Side-chain replacements in a minibinder against a phasin domain-containing protein

The target is a phasin domain-containing protein from an unclassified Ensifer, possibly a single domain of it.

Target sequence: MYWAAYSTFLLQETACPELVQKVGARYFTEWKAELLKDAEHDGYSRNQVVSMGTMGFDEMRPKLGDEANRTKFCADAATSQP

Starting minibinder sequence: MSRRFLESLVILFFKLFAKIVKEDSGDKSVRAVLYDEDDSWFLEVTDADGDDYIYHSSDLEDLVDVLSEDFAERR

All the structures and binding outcomes here are computational predictions, and none has been measured.

1. We begin with V10F, in the binder's first helix, where the valine rests against the target's M1, A4 and A5. Set against the starting design, our baseline, the V10F mutant is predicted to be an equivalent binder. The phenylalanine keeps target M1 and A4 but loses A5, while binder F71 picks up target M55. The ring seems to be accommodated without any net benefit, so we keep the valine.

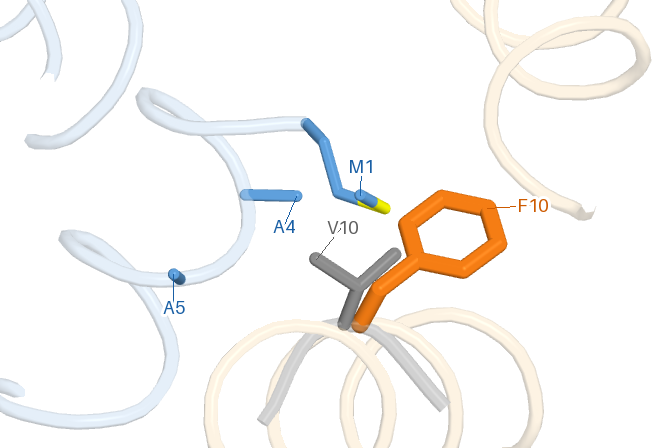
V10F beside target M1, A4 and A5, with the old side chain in gray, the new one in orange and target residues in blue. These views use one predicted model apiece and draw its polar contacts as dashes; the text goes by what most predictions agree on, which may be fewer bonds.

2. Next is A32I, in the binder's first strand, where the alanine has no consistent contact with the target. The computed verdict on A32I is improved binding. The isoleucine makes no lasting contact either, although binder R3 now meets target M1. Perhaps the larger side chain helps the binder's own packing, but the contacts alone do not explain the gain. A32I becomes part of the baseline.

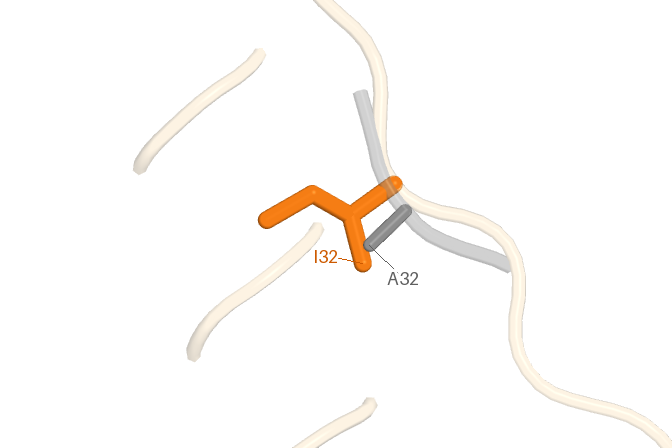
A32I, with no target residue near enough to be drawn.

3. I20M takes us back to the first helix, to an isoleucine lying against target M60 and K63. Carrying I20M, the binder is expected to perform much like the baseline. Methionine touches the same residues, and binder E23 gains a salt bridge to target K63. One sizeable nonpolar side chain apparently stands in for another, and the baseline stays as it is.

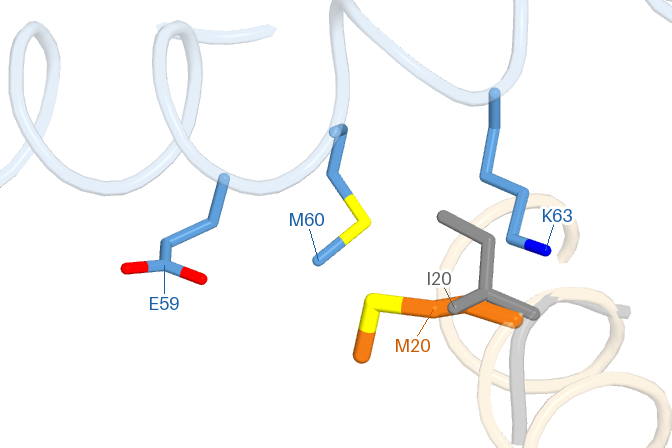
I20M with target E59, M60 and K63.

4. L16H changes a first-helix leucine that sits among target M60, L64 and F73. Compared with the baseline, this mutant is predicted to be a weaker binder. Histidine keeps target F73 but leaves M60 and L64 for K72 and D76, hydrogen-bonding to the aspartate. Binder K15 gains a salt bridge to target D76, while binder K19 loses target N69. The new polar contacts probably cannot make up for abandoning much of a hydrophobic patch. We keep the leucine.

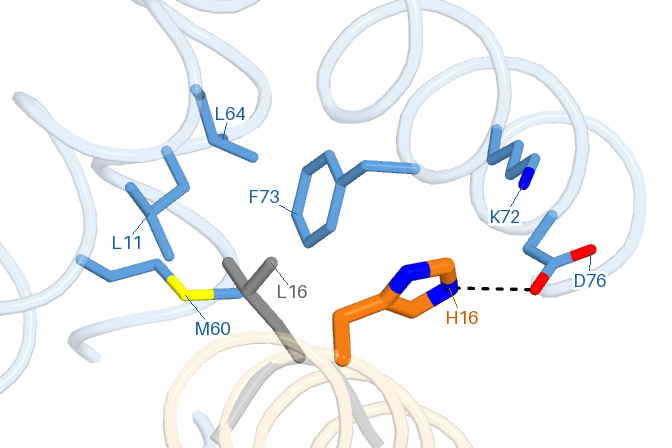
L16H among target L11, M60, L64, K72, F73 and D76.

5. Now consider E23Y, farther along the same helix, where the glutamate only grazes target N69. The modelled verdict is sharply reduced binding. The tyrosine finds no regular partner, and the binder sits differently on the target. Binder D24 loses its salt bridge to target K63, and binder E61 loses target M1 and Y44. The glutamate may help set the binder's orientation, though its slight contact hardly explains so large an effect. The replacement is dropped.

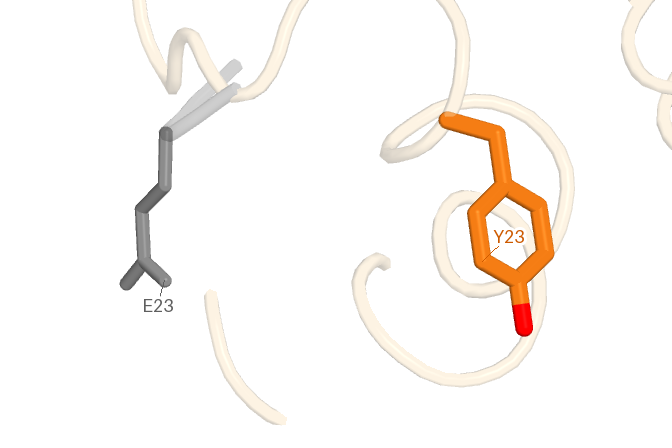
E23Y, with the old binder laid onto the new pose and no target residue close enough to draw.

6. E7D shortens an acidic side chain early in the first helix, one that just brushes target M1. With E7D, the binder is predicted to be about as strong as the baseline. The aspartate brushes the same methionine, while binder R3 loses its contact there. Side-chain length probably matters little at such a peripheral spot, and we stay with glutamate.

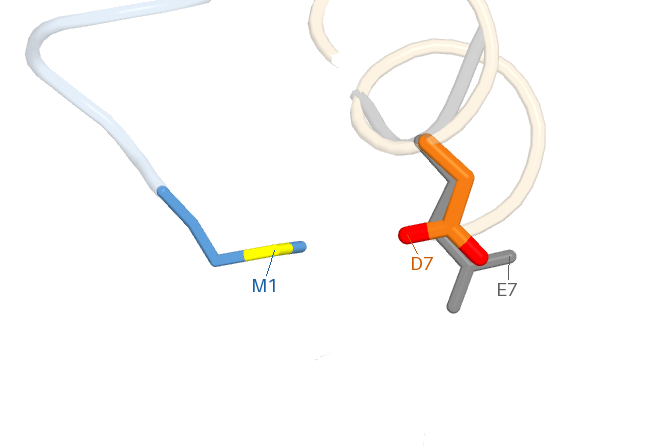
E7D next to target M1.

7. With I20A we return to the first-helix isoleucine that touches target M60 and K63. Against the baseline, the I20A mutant is predicted to be a stronger binder. Alanine still reaches both residues. Binder F13 adds target L11, and binder E23 takes over from K19 in hydrogen-bonding to target N69, although binder F71 loses target M60 and binder R75 loses its salt bridge to target E59. A methyl group may let the helix settle better than isoleucine or methionine does. I20A joins A32I in the baseline.

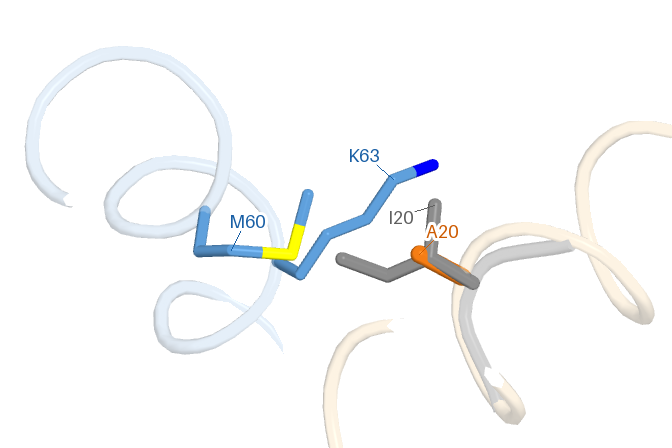
I20A with target M60 and K63.

8. L16D puts an acid in place of the first-helix leucine that contacts target M60, L64 and F73. The computed verdict on L16D is greatly reduced binding. No reliable bound arrangement emerges, so we cannot describe new contacts. Burying a charge in that nonpolar patch is likely to be costly, which fits the milder loss we see with histidine. Leucine stays.

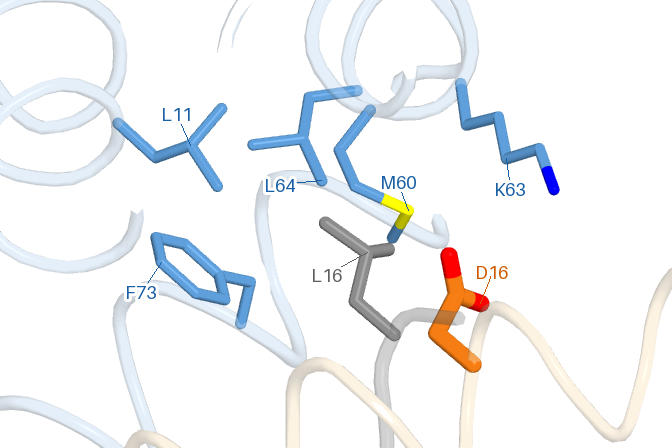
L16D with target L11, M60, K63, L64 and F73.

9. One helical turn earlier comes L12Q, at a leucine that leans on target T8, D76 and A77. Carrying L12Q, the design is expected to bind more weakly than the baseline. The glutamine keeps target T8 and hydrogen-bonds to the target's own Q12, but gives up D76 and A77. Binder K19 also regains its hydrogen bond to target N69. Leucine's packing appears to be worth more than these bonds, so we retain it.

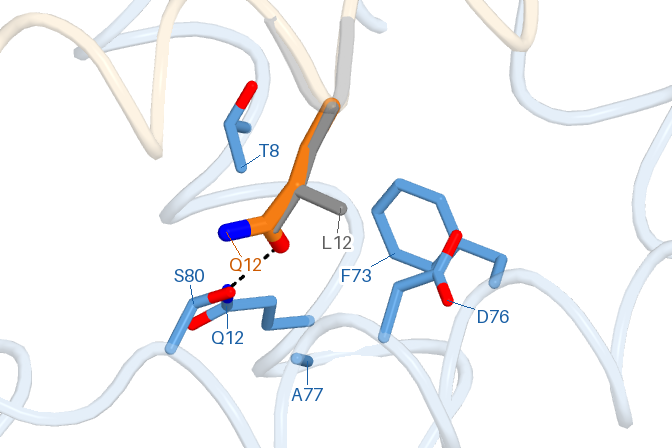
Binder L12Q amid target T8, Q12, F73, D76, A77 and S80.

10. L9F enlarges a first-helix leucine that lies against target A5, T8 and F9 and has a backbone hydrogen bond with T8. Relative to the baseline, this mutant is predicted to be a far weaker binder. Yet all those contacts survive, and elsewhere binder F14 merely loses target A4. The ring may be too bulky for the helices to fit closely, but the contacts do not account for the size of the drop. We set L9F aside.

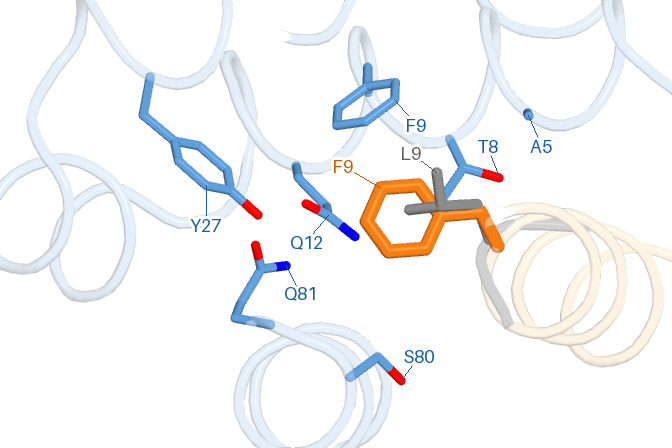
Binder L9F with target A5, T8, F9, Q12, Y27, S80 and Q81.

11. F5I lies near the start of the first helix, where the phenylalanine nestles among target F9, W31, Q81 and P82. The predicted verdict is a large loss of binding. Of those partners, isoleucine reaches only P82. It probably lacks the length and flat face needed to engage the target's aromatic rings, and the baseline keeps its phenylalanine.

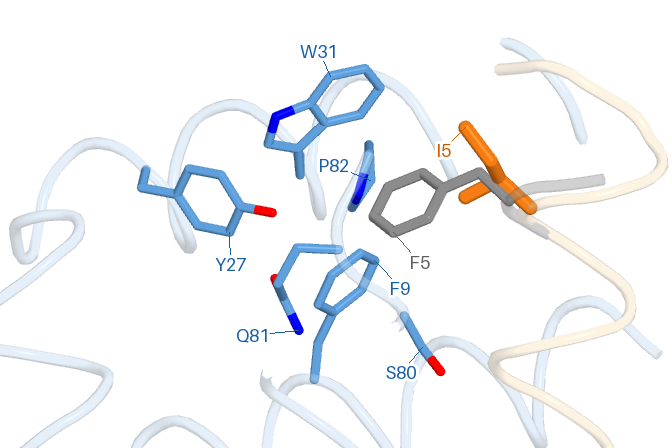
F5I with target F9, Y27, W31, S80, Q81 and P82.

12. A20G removes the first-helix methyl group that now touches target M60 and K63. With A20G, the binder is expected to be much weaker than the baseline. Glycine loses target M60 and scarcely reaches K63. Despite some new contacts elsewhere, binder F13 loses target L11, and binder K19 and E23 lose their links to N69. Glycine probably both sacrifices packing and loosens the helix. We keep alanine, which seems to offer enough contact without excess bulk.

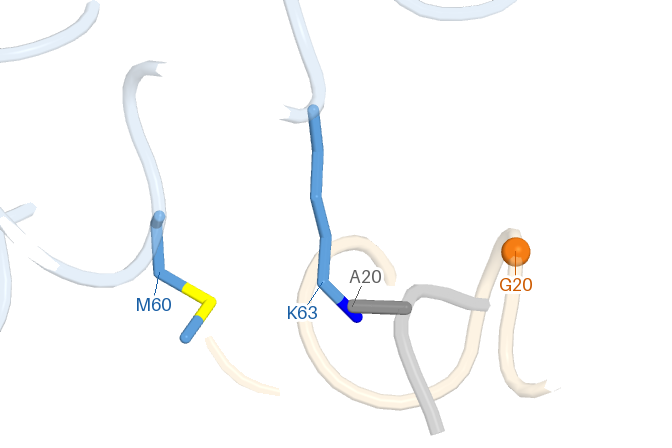
A20G beside target M60 and K63.

13. We move to the second helix for F71H, where the phenylalanine contacts target W3, G56 and E59. Set against the baseline, the F71H mutant is modelled as a weaker binder. Histidine touches and hydrogen-bonds to target E59 but lets go of W3 and G56. Binder R75 likewise trades target M55 for a salt bridge to E59. Again, polar gains seem not to repay lost packing, and the replacement is not kept.

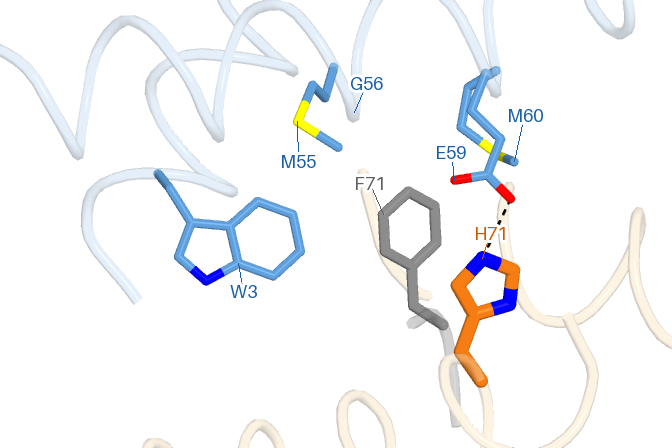
F71H with target W3, M55, G56, E59 and M60.

14. V10I adds a carbon to the first-helix valine, which in the current baseline touches target M1 and A4. The computed verdict on V10I is reduced binding. Isoleucine has the same partners, so the contacts offer no explanation. Size alone is an unlikely cause, since phenylalanine is tolerated here in the starting design, though shape could matter. Valine remains.

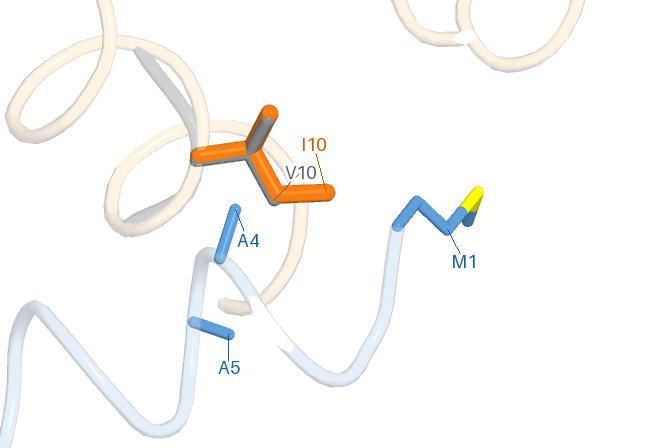
V10I near target M1, A4 and A5.

15. E23I replaces the first-helix glutamate, which now hydrogen-bonds to target N69 and lies near the like charge of target D66. Carrying E23I, the design is predicted to bind far more weakly than the baseline. The binder is repositioned, with the isoleucine against target W3 and M52, and binder A20 parted from target M60 and K63. Since tyrosine also disturbs the docking, the polar glutamate may favor the baseline's orientation in a way these more hydrophobic residues cannot. We keep it.

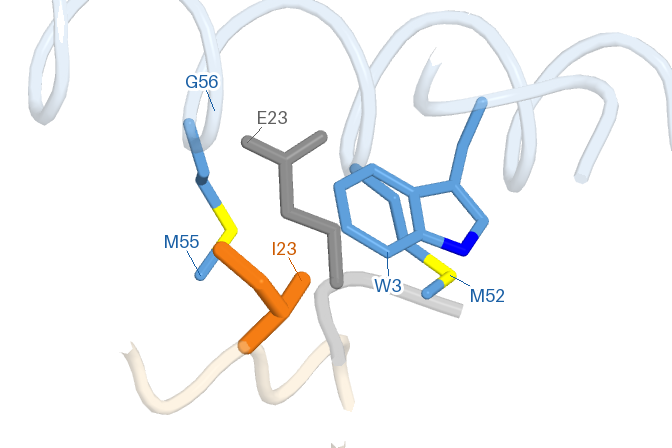
E23I with target W3, M52, M55 and G56, the old binder superimposed on the new pose.

16. S68K is in the second helix, where the serine makes only glancing contact with target W3. Compared with the baseline, this mutant is predicted to be a much weaker binder. The lysine actually makes more contact, lying against target W3 and M52. A long, charged side chain may be poorly suited to those nonpolar neighbors, although the contacts do not settle the cause. Serine stays.

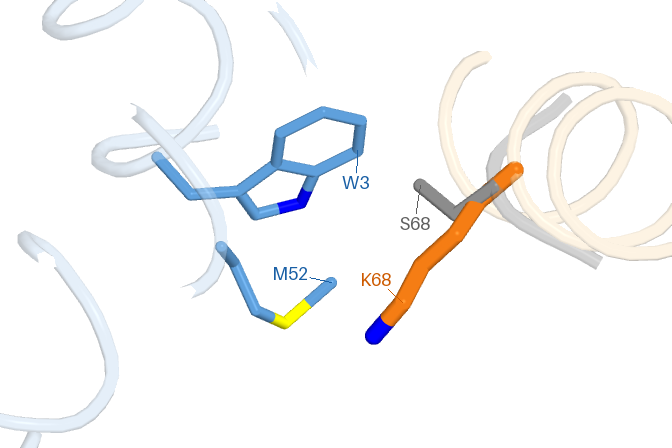
S68K beside target W3 and M52.

17. F13V is in the middle of the first helix, where the ring is surrounded by target W3, A4, S7, L11, G56 and M60. The modelled verdict is severely reduced binding. Valine manages only a faint touch on target A4, and the binder docks differently, its own M1 leaving target F9, W31 and E34 for P82. The ring probably acts as an anchor, filling a space that valine cannot. We retain the phenylalanine.

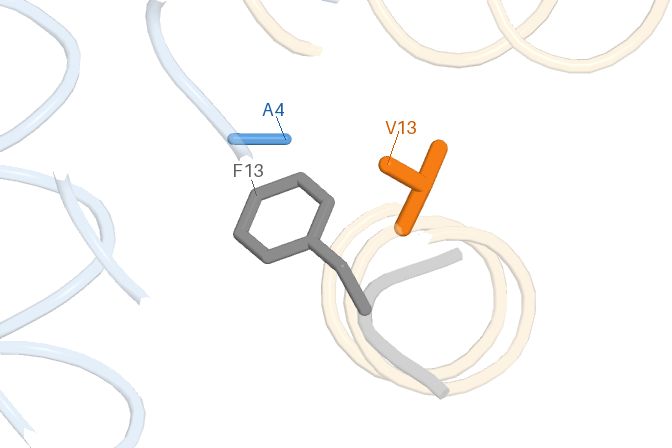
F13V with target A4, the old binder overlaid on the new pose.

18. L60Q changes a second-helix leucine that rests on target M1. With L60Q, the binder is expected to be weaker than the baseline. Glutamine still touches that methionine, but binder R3, E61 and V64 all lose it. Leucine likely helps form a nonpolar seat for the target's first residue, which an amide supports less well. The baseline is unchanged.

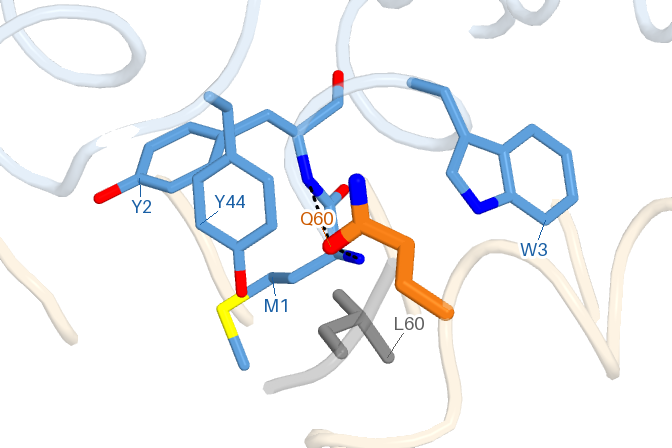
L60Q with target M1, Y2, W3 and Y44, the old binder laid onto the new pose.

The best design overall is therefore I20A+A32I. It is predicted to bind far better than the starting design, and its interface is modelled with moderate confidence.

Final sequence: MSRRFLESLVILFFKLFAKAVKEDSGDKSVRIVLYDEDDSWFLEVTDADGDDYIYHSSDLEDLVDVLSEDFAERR

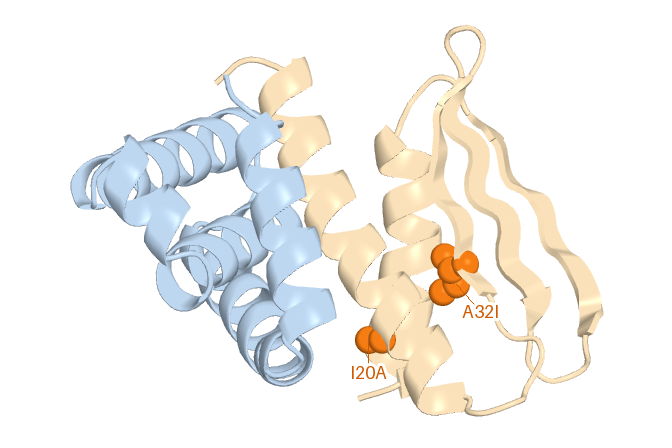
The whole final complex, with the target in pale blue, the binder in pale orange and the side chains of I20A+A32I as orange spheres.

So what does this target want from a binder? The predictions favor a hydrophobic face along the binder's first helix. That means aromatic rings at F5, against target F9 and W31, and at F13, between target W3, L11 and M60. It also means leucines at binder positions 9 and 12, by target T8, and at 16, against target M60, L64 and F73. On the second helix, they favor nonpolar support from L60 at target M1 and from F71 at target W3.

Around that core, the predictions prefer alanine at binder position 20, glutamate at 23, serine over lysine at 68, and isoleucine over alanine at 32, which has no direct role at the interface. They argue against shrinking the rings at 5 and 13, putting a ring at 9, using isoleucine at 10 or glycine at 20, and making position 23 hydrophobic. They also consistently disfavor polar replacements at the nonpolar contacts tested, even when a new hydrogen bond forms.